The target was the Holliday junction resolvase RuvX from an unclassified Spiroplasma.

Target sequence: MKYLGLDVGSKTIGLAIGQGIISLSKTTINFPEYNFSQAINLVLQFIKQENPDIIIVGHPLNMNGTKSTTTIMVEDFVLQLKTKTNCEIILWDERLTSRSANQIMLTANVSRKKRKMNKDKLAAQLILQNYFDYLQHLAKAKKDK

Starting minibinder, 81 residues: NNKHKKPVSKKDRKKYLKELVVLTKKEAKLKAKVREVTEDIQENPNDSVEKRAKKEERLHKLKQKLYPTMARIEDIQDILQ

Backbone model:
């Protein structure tokens, strides 16, 4: 099963790929700020090229669970994307499992400057990795019962 | 999110509040236009492909104005909190 991870921003979208254990950053799409019509077209070209089964989109809720402007933009982007592809699309709440993702980033602390310079690609990779870690947690919990 | 923001001066606070009034009115007008176009698209499923595409283009252009307005309002609210 092939996964595509998206980190949707106002002028960039980070892209990552993976097959359920390890995620890899792929690229960053740039578009005119707030031009989500163009952003969707660029993402659709990438979907056609990679042919993913499932798309994981980061859901940037405020820590208290309320929606920011960024949250609303991402939700609108996902609604539009759903009308144009048959891929399953999942909004993934990063708050609930961000501790595990933060620990992975901290263990790679040697590359702090590198993380800053590759922020968009790393963000998409972490979203997808966080989702994979959750799937592995669910699989372990079922076996223990 | 700025957890450790500096206190805002009384003069700057008044300036931000004045800007919020202007932006809130702009946001309300843009939201009303977005709603109107969205409803028009939904109520006219038999529009030609070309006519539908024009309505969708207008909707995207309205959102390109709306989202930065909402973002600035949010920034000011964070500054004042």
């Amino acid at each position: 099963m092939k996964y595509l991870g998206l980190d949707v921003g106002s002028k960039t979208i980070g892209l990552a790929i993976g097959q359920g254990i390890i995620s890899l950053s792929k690229t960053t799409i740039n578009f005119p700020e707030y031009n989500f019509s163009q952003a969707i077209n660029l993402v659709l070209q990438f979907i056609k090229q990679e042919n993913p089964d499932i798309i994981i989109v980061g859901h940037p809720l405020n820590m208290n669970g309320t929606k920011s402007t960024t949250t609303i933009m991402v939700e609108d982007f996902v609604l539009q994307l759903k009308t144009k592809t048959n891929c399953e699309i999942i909004l993934w709440d990063e708050r609930l499992t961000s501790r595990s993702a933060n620990q992975i980033m901290l263990t790679a602390n040697v590359s702090r400057k590198k993380r800053k310079m590759n922020k968009d690609k790393l963000a998409a990779q972490l979203i997808l990795q966080n989702y994979f870690d959750y799937l592995q947690h669910l699989a372990k919990a079922k076996k223990d019962k | 999110n700025n957890k450790h923001k500096k206190p805002v001066s009384k003069k700057d606070r008044k300036k931000y509040l004045k800007e919020l009034v202007v932006l809130t009115k702009k946001e309300a007008k843009l939201k009303a236009k977005v709603r109107e176009v969205t409803e028009d698209i939904q109520e006219n499923p038999n529009d030609s492909v070309e006519k539908r595409a024009k309505k969708e283009e207008r909707l995207h252009k309205l959102k390109q104005k709306l989202y930065p307005t909402m973002a600035r309002i949010e920034d000011i609210q964070d500054i004042l909190q």

The target site combined loop residues such as Y34, N35 and S68 with helical residues including F36, S37, T69, M73 and D76. Every statement about binding here rests on computed structures and scores, not on experiments.

The binder initially engaged this site through its second helix. Binder Y67 lay against target Y34, F36 and M73 and hydrogen-bonded to D76, which also formed a salt bridge with binder K63. Binder H60, Q64 and P68 covered the target's Y34–S37 stretch, while binder M70 and E74 reached its S68–T69 region.

## Trial 1

Q64N, Y67R and A71L together ranked far lower than the starting design. No reliable pose emerged. Losing the ring that rested on target Y34, F36 and M73 was a plausible cause, although no edit was tested alone.

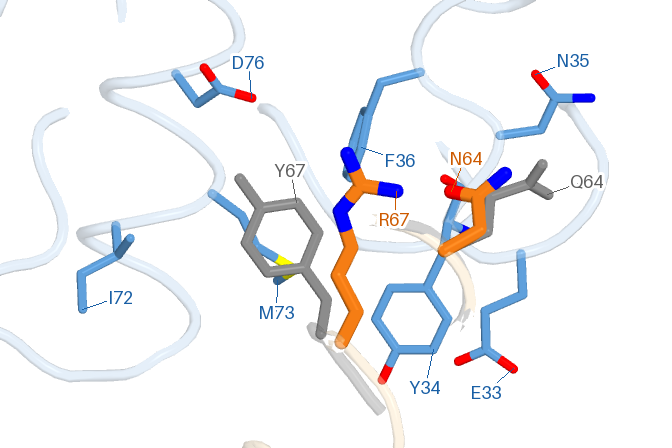
Y67R and Q64N are overlaid on the earlier pose near target Y34, N35 and D76, with old side chains gray, new ones orange and target residues blue. Only one of the repeated predictions is pictured each time, with dashes for its possible hydrogen bonds; the discussion ignores those that don't recur across predictions.

## Trial 2

With Q64M, Y67P and A71L, predicted binding was greatly reduced and the binder's placement was uncertain. Proline could supply neither the tyrosine's aromatic surface nor its hydrogen bond to target D76, and may also have distorted the helix.

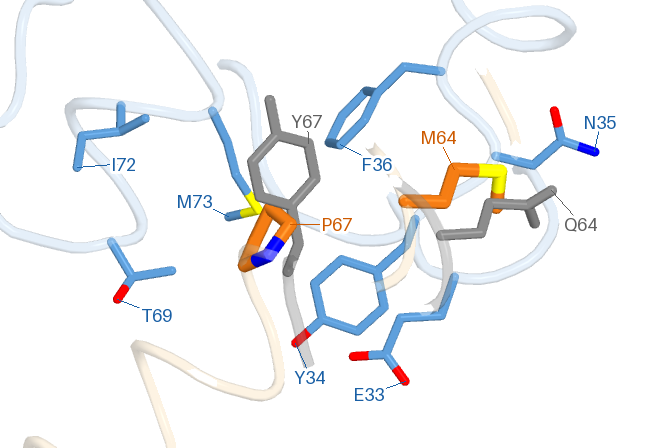
Y67P and Q64M are overlaid on the earlier pose near target Y34, N35 and M73.

## Trial 3

The combination of Y67M, P68G and A71R underperformed badly in silico, giving no dependable pose. All three positions had bordered target Y34, so the edits may have dismantled the packing around that ring. Their separate effects were unresolved.

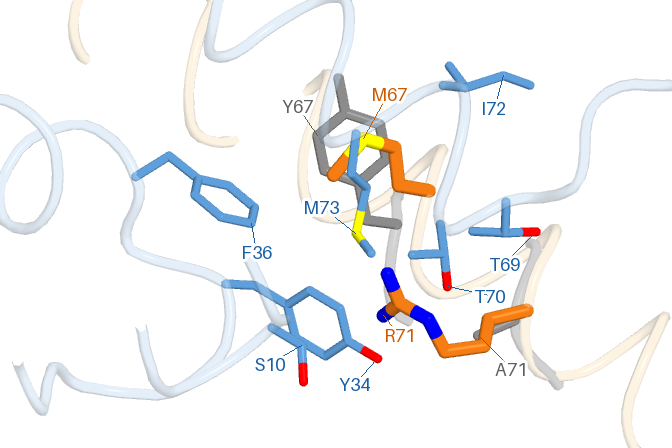
Y67M and A71R are placed on the earlier pose beside target Y34, T69 and M73.

## Trial 4

Q64V alone ranked lower than the starting design. Glutamine had rested against target Y34 and N35, whereas the valine variant could not be placed reliably. A short, beta-branched side chain may have lacked the reach for this loop or suited the helix poorly.

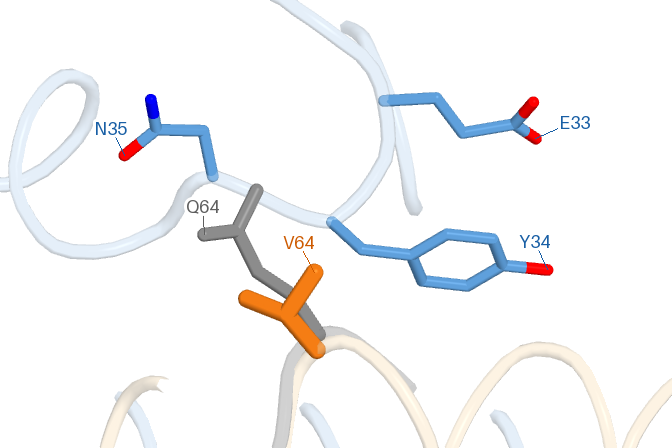
Q64V is shown beside target E33, Y34 and N35.

## Trial 5

K61L with Q64M improved predicted binding and became the current lead. Binder M64 touched target N35 but lacked glutamine's contact with Y34, and position 61 made no persistent target contact before or after. The contacts did not explain the gain, though both new residues generally suit helices.

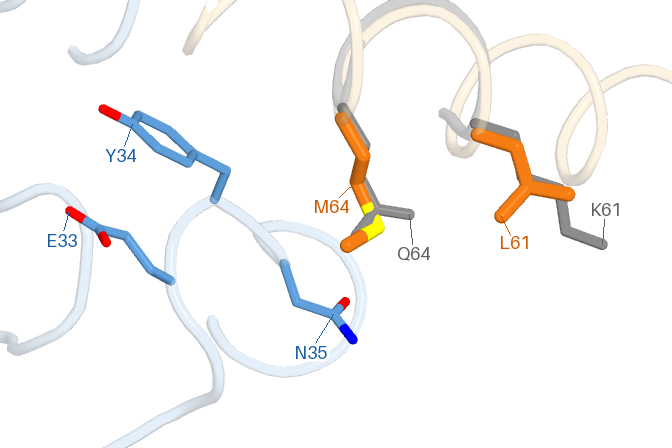
Q64M and K61L are shown with target E33, Y34 and N35.

## Trial 6

H60N, K63S, M64Y and A71N gave a design far inferior to the current lead by the score. Binder N60 hydrogen-bonded to target N35 and S37, and binder N71 to target T69. However, the pose shifted, the salt bridge to target D76 disappeared, binder Y64 only grazed the loop, and binder Y67 left target F36. These losses apparently outweighed the added bonds.

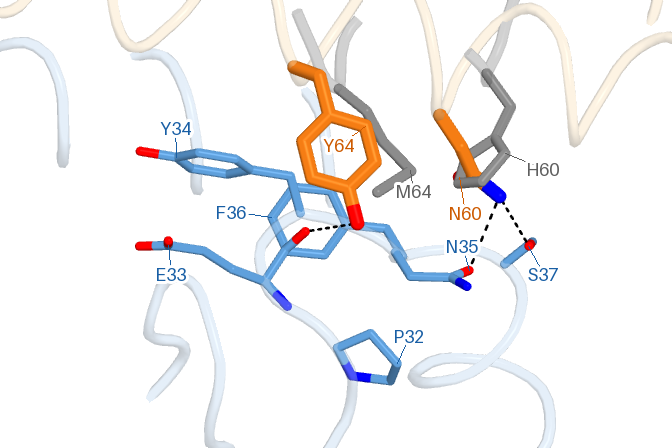
H60N and M64Y appear beside target Y34, N35 and S37.

## Trial 7

After H60K and E74N, predicted affinity was much lower. In the current lead, H60 had hydrogen-bonded to target N35, and E74 to target T69, including its backbone. Disturbing both ends of the interface may explain why no credible pose remained.

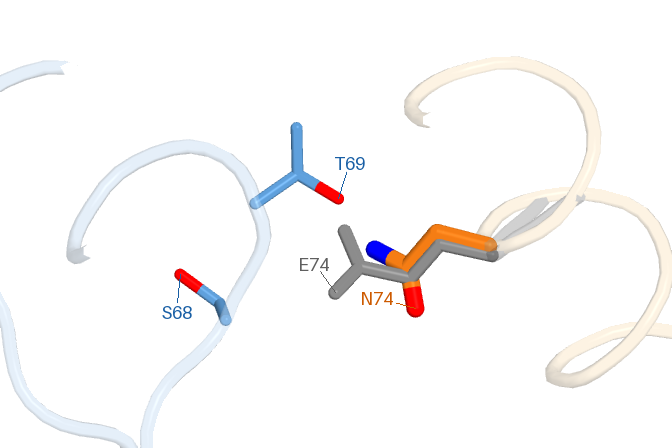
E74N is overlaid on the earlier pose beside target S68 and T69.

## Trial 8

H60S, M64F, P68F and E74S ranked far below the current lead. The pose was unresolved, but the serines may have been too short to preserve bonds to target N35 and T69, and the phenylalanines may have crowded target Y34.

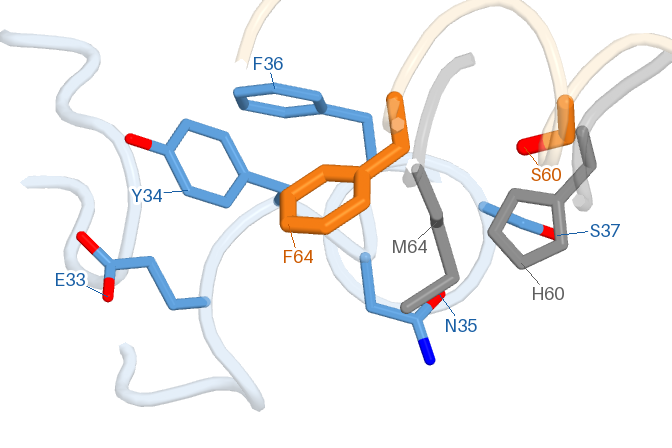
M64F and H60S are placed on the earlier pose near target Y34, N35 and S37.

## Trial 9

Combining M64Q, M70I, A71T and E74R sharply reduced predicted binding and left no trustworthy pose. Besides reversing an earlier edit, this replaced binder M70, which had lain against target T69 and I72, and removed the carboxylate bonded to T69. Any of these changes could have contributed.

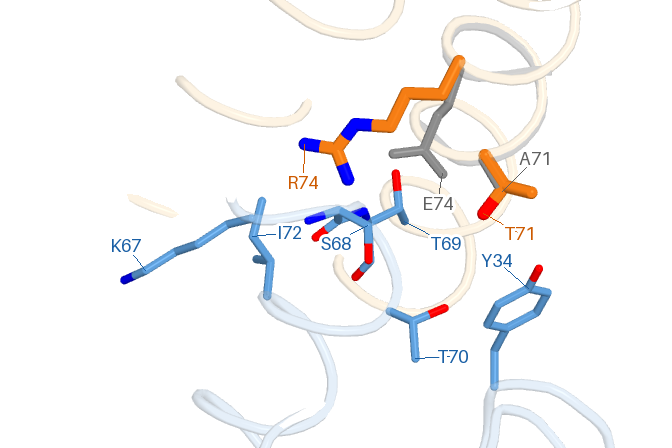
E74R and A71T are overlaid on the earlier pose near target Y34, S68 and T69.

## Trial 10

M64Y left predicted binding essentially unchanged and was not retained. Tyrosine lay against target E33 and Y34 instead of N35. Binder H60 exchanged target S37 for E33 and Y34, binder E56 reached S37, and binder Y67 lost target F36. Gains and losses appeared to cancel.

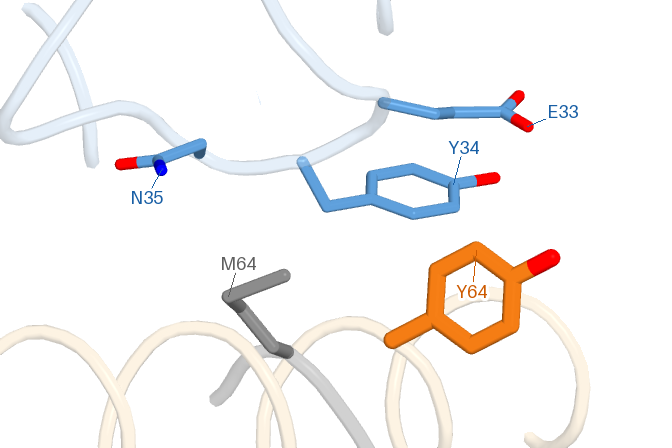
M64Y is shown beside target E33, Y34 and N35.

## Trial 11

The M64L and P68A variant strongly underperformed the current lead in silico. The original residues had touched target N35 and Y34, respectively. Altered packing along this loop may have been responsible, but no reliable pose was available to check.

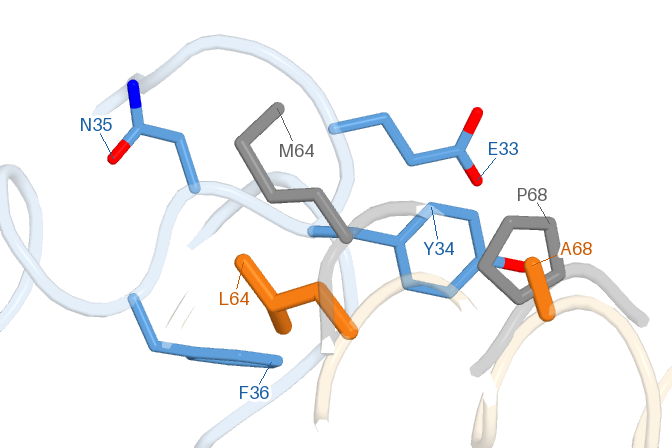
M64L and P68A are placed on the earlier pose near target Y34 and N35.

## Trial 12

K63S with E74R lowered predicted affinity. Serine gave up the salt bridge to target D76, while arginine bonded to the backbone of target K67 instead of T69. The pose shifted, separating binder M64 from target N35 and bringing binder R52 near the similarly charged target K84. Poorer charge pairing probably contributed.

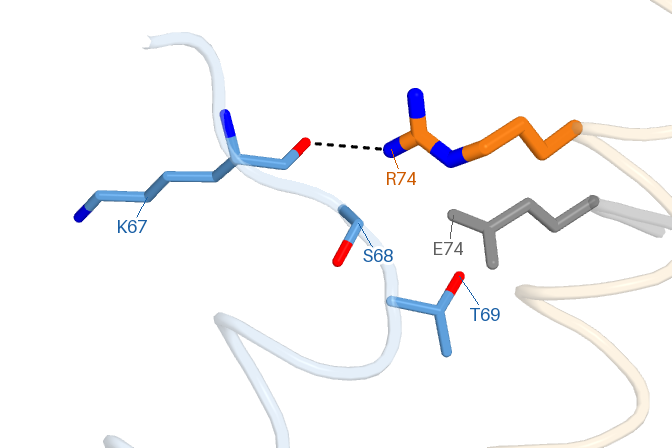
E74R appears beside target K67, S68 and T69.

## Trial 13

Y67W outperformed the current lead in silico and replaced it. Tryptophan kept contact with target Y34, F36, M73 and D76 and added I72, although the hydrogen bond to D76 was lost. Broader coverage of this mostly hydrophobic patch seemed to more than compensate.

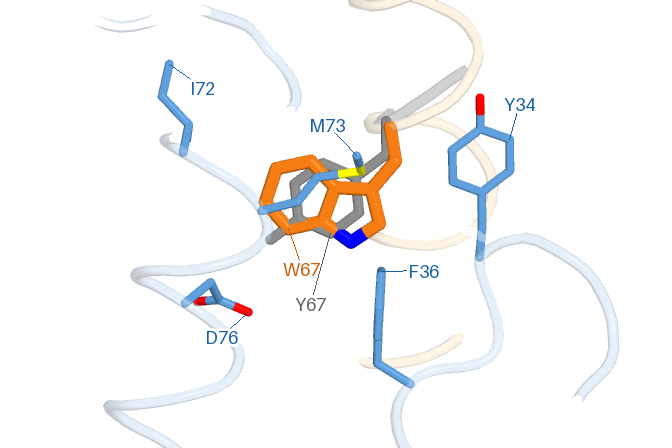
Y67W is shown among target Y34, F36, I72, M73 and D76.

## Trial 14

L17E, H60N, W67Y and E74D together ranked higher and became the current lead. Where histidine had only touched target N35 and S37, binder N60 hydrogen-bonded to both, including the S37 backbone. The restored tyrosine traded target I72 for the D76 hydrogen bond. Binder D74 added a bond to target T69 but lost S68, and E17, in the first helix, made no lasting target contact.

The asparagine's bonds were a plausible source of the gain, but were not isolated. Unlike in trial 6, H60N here accompanied an intact salt bridge to target D76.

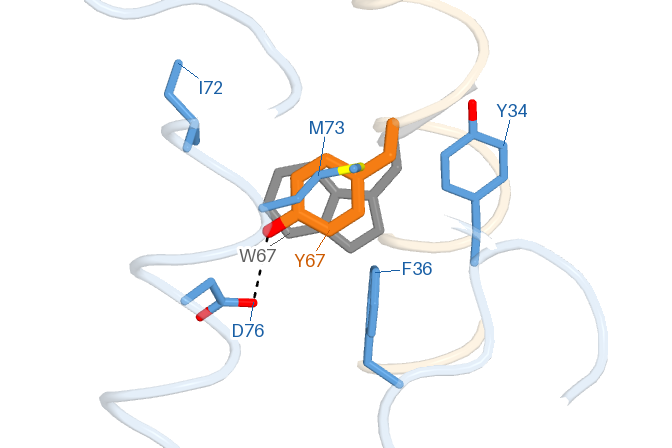
W67Y is shown among target Y34, F36, I72, M73 and D76.

## Trial 15

With K63R, A71Q and D74E, the design was superior by the score, and all three edits were carried forward. Arginine kept the salt bridge to target D76 and added packing against it. Glutamine settled against target T69, which alanine had only brushed, and glutamate recovered target S68 while keeping just the backbone bond to T69. Elsewhere, binder E56 formed a salt bridge with target K84, and binder N60 bonded to the backbone of target F36. The longer side chains may have jointly improved the fit.

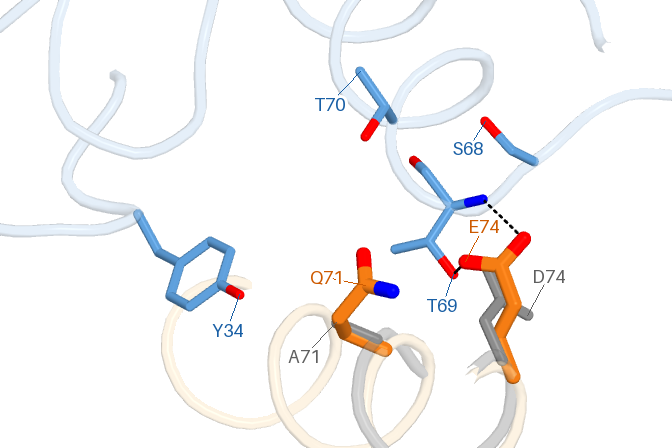
D74E and A71Q appear beside target Y34, S68 and T69.

## Trial 16

The single edit N60K made predicted affinity far lower. Lysine still touched target S37 but made none of asparagine's hydrogen bonds, and the salt bridges to target D76 and K84 also vanished. This suggested that the compact amide helped position the whole helix.

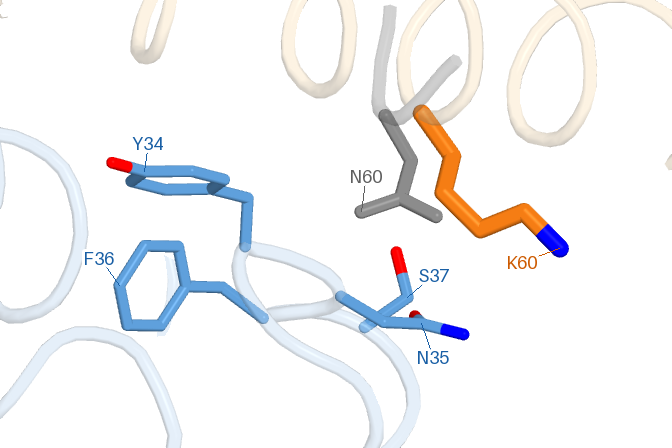
N60K is shown beside target N35, F36 and S37.

## Trial 17

R63E and E74F ranked far below the current lead, without a convincing pose. Glutamate probably repelled target D76, which arginine had attracted, and phenylalanine's side chain could not hydrogen-bond to the backbone of target T69.

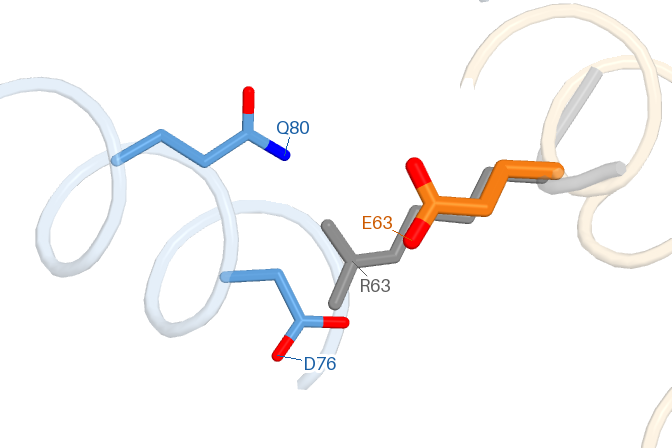
R63E appears beside target D76 and Q80.

## Trial 18

With E56R, E57M, R63S and M70I, predicted binding was greatly reduced and the pose was undetermined. The edits removed the charge partners of target K84 and D76, a likely cost. Replacing binder M70, which had touched target T69 and I72, may have added to it, whereas binder E57 had only skimmed target S37.

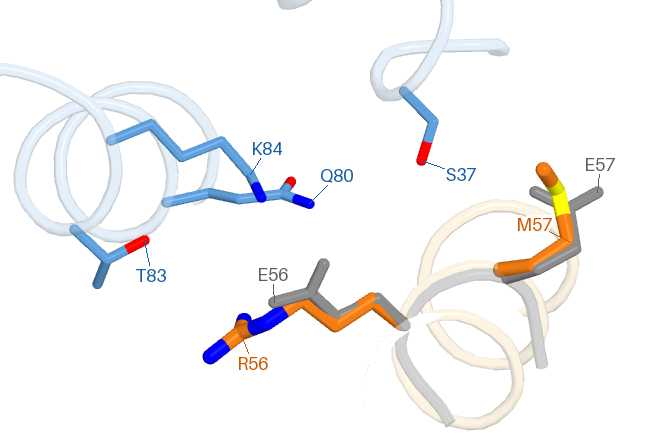
E56R and E57M are overlaid on the earlier pose near target S37 and K84.

## Final design

The design from trial 15 was the best overall and ranked far above the start, with a confidently predicted interface. It carried L17E, H60N, K61L, K63R, Q64M and A71Q.

Final sequence: NNKHKKPVSKKDRKKYEKELVVLTKKEAKLKAKVREVTEDIQENPNDSVEKRAKKEERLNLLRMKLYPTMQRIEDIQDILQ

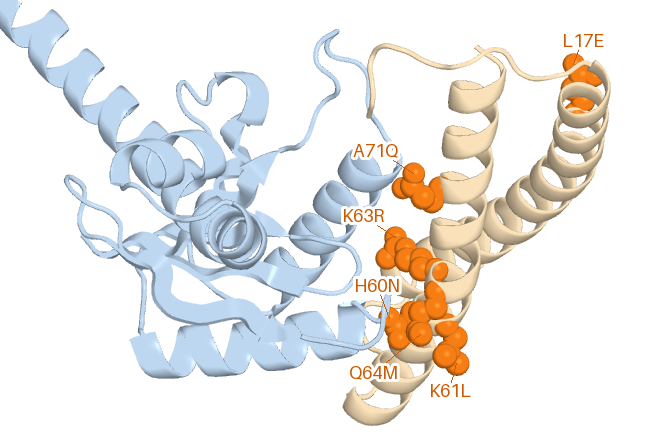
The final complex shows the target in pale blue, the binder in pale orange and side chains changed from the start as orange spheres.

The predictions favored a binder helix with an aromatic center and polar anchors on either side. Position 67 suited tyrosine or tryptophan against target Y34, F36 and M73, with tryptophan ahead in the only direct comparison. The favored anchors were asparagine at 60 for target N35–S37, a positive residue at 63 for target D76, and an acidic residue at 74 for the backbone of target T69. Binder E56 added a salt bridge to target K84, while binder M64, P68, M70 and Q71 supplied surrounding packing, with tyrosine also tolerated at 64.

Single edits argued against lysine at 60 and valine at 64. Combined edits suggested, less directly, that a binder should avoid losing the ring at 67, the positive charge at 63 or the carboxylate at 74.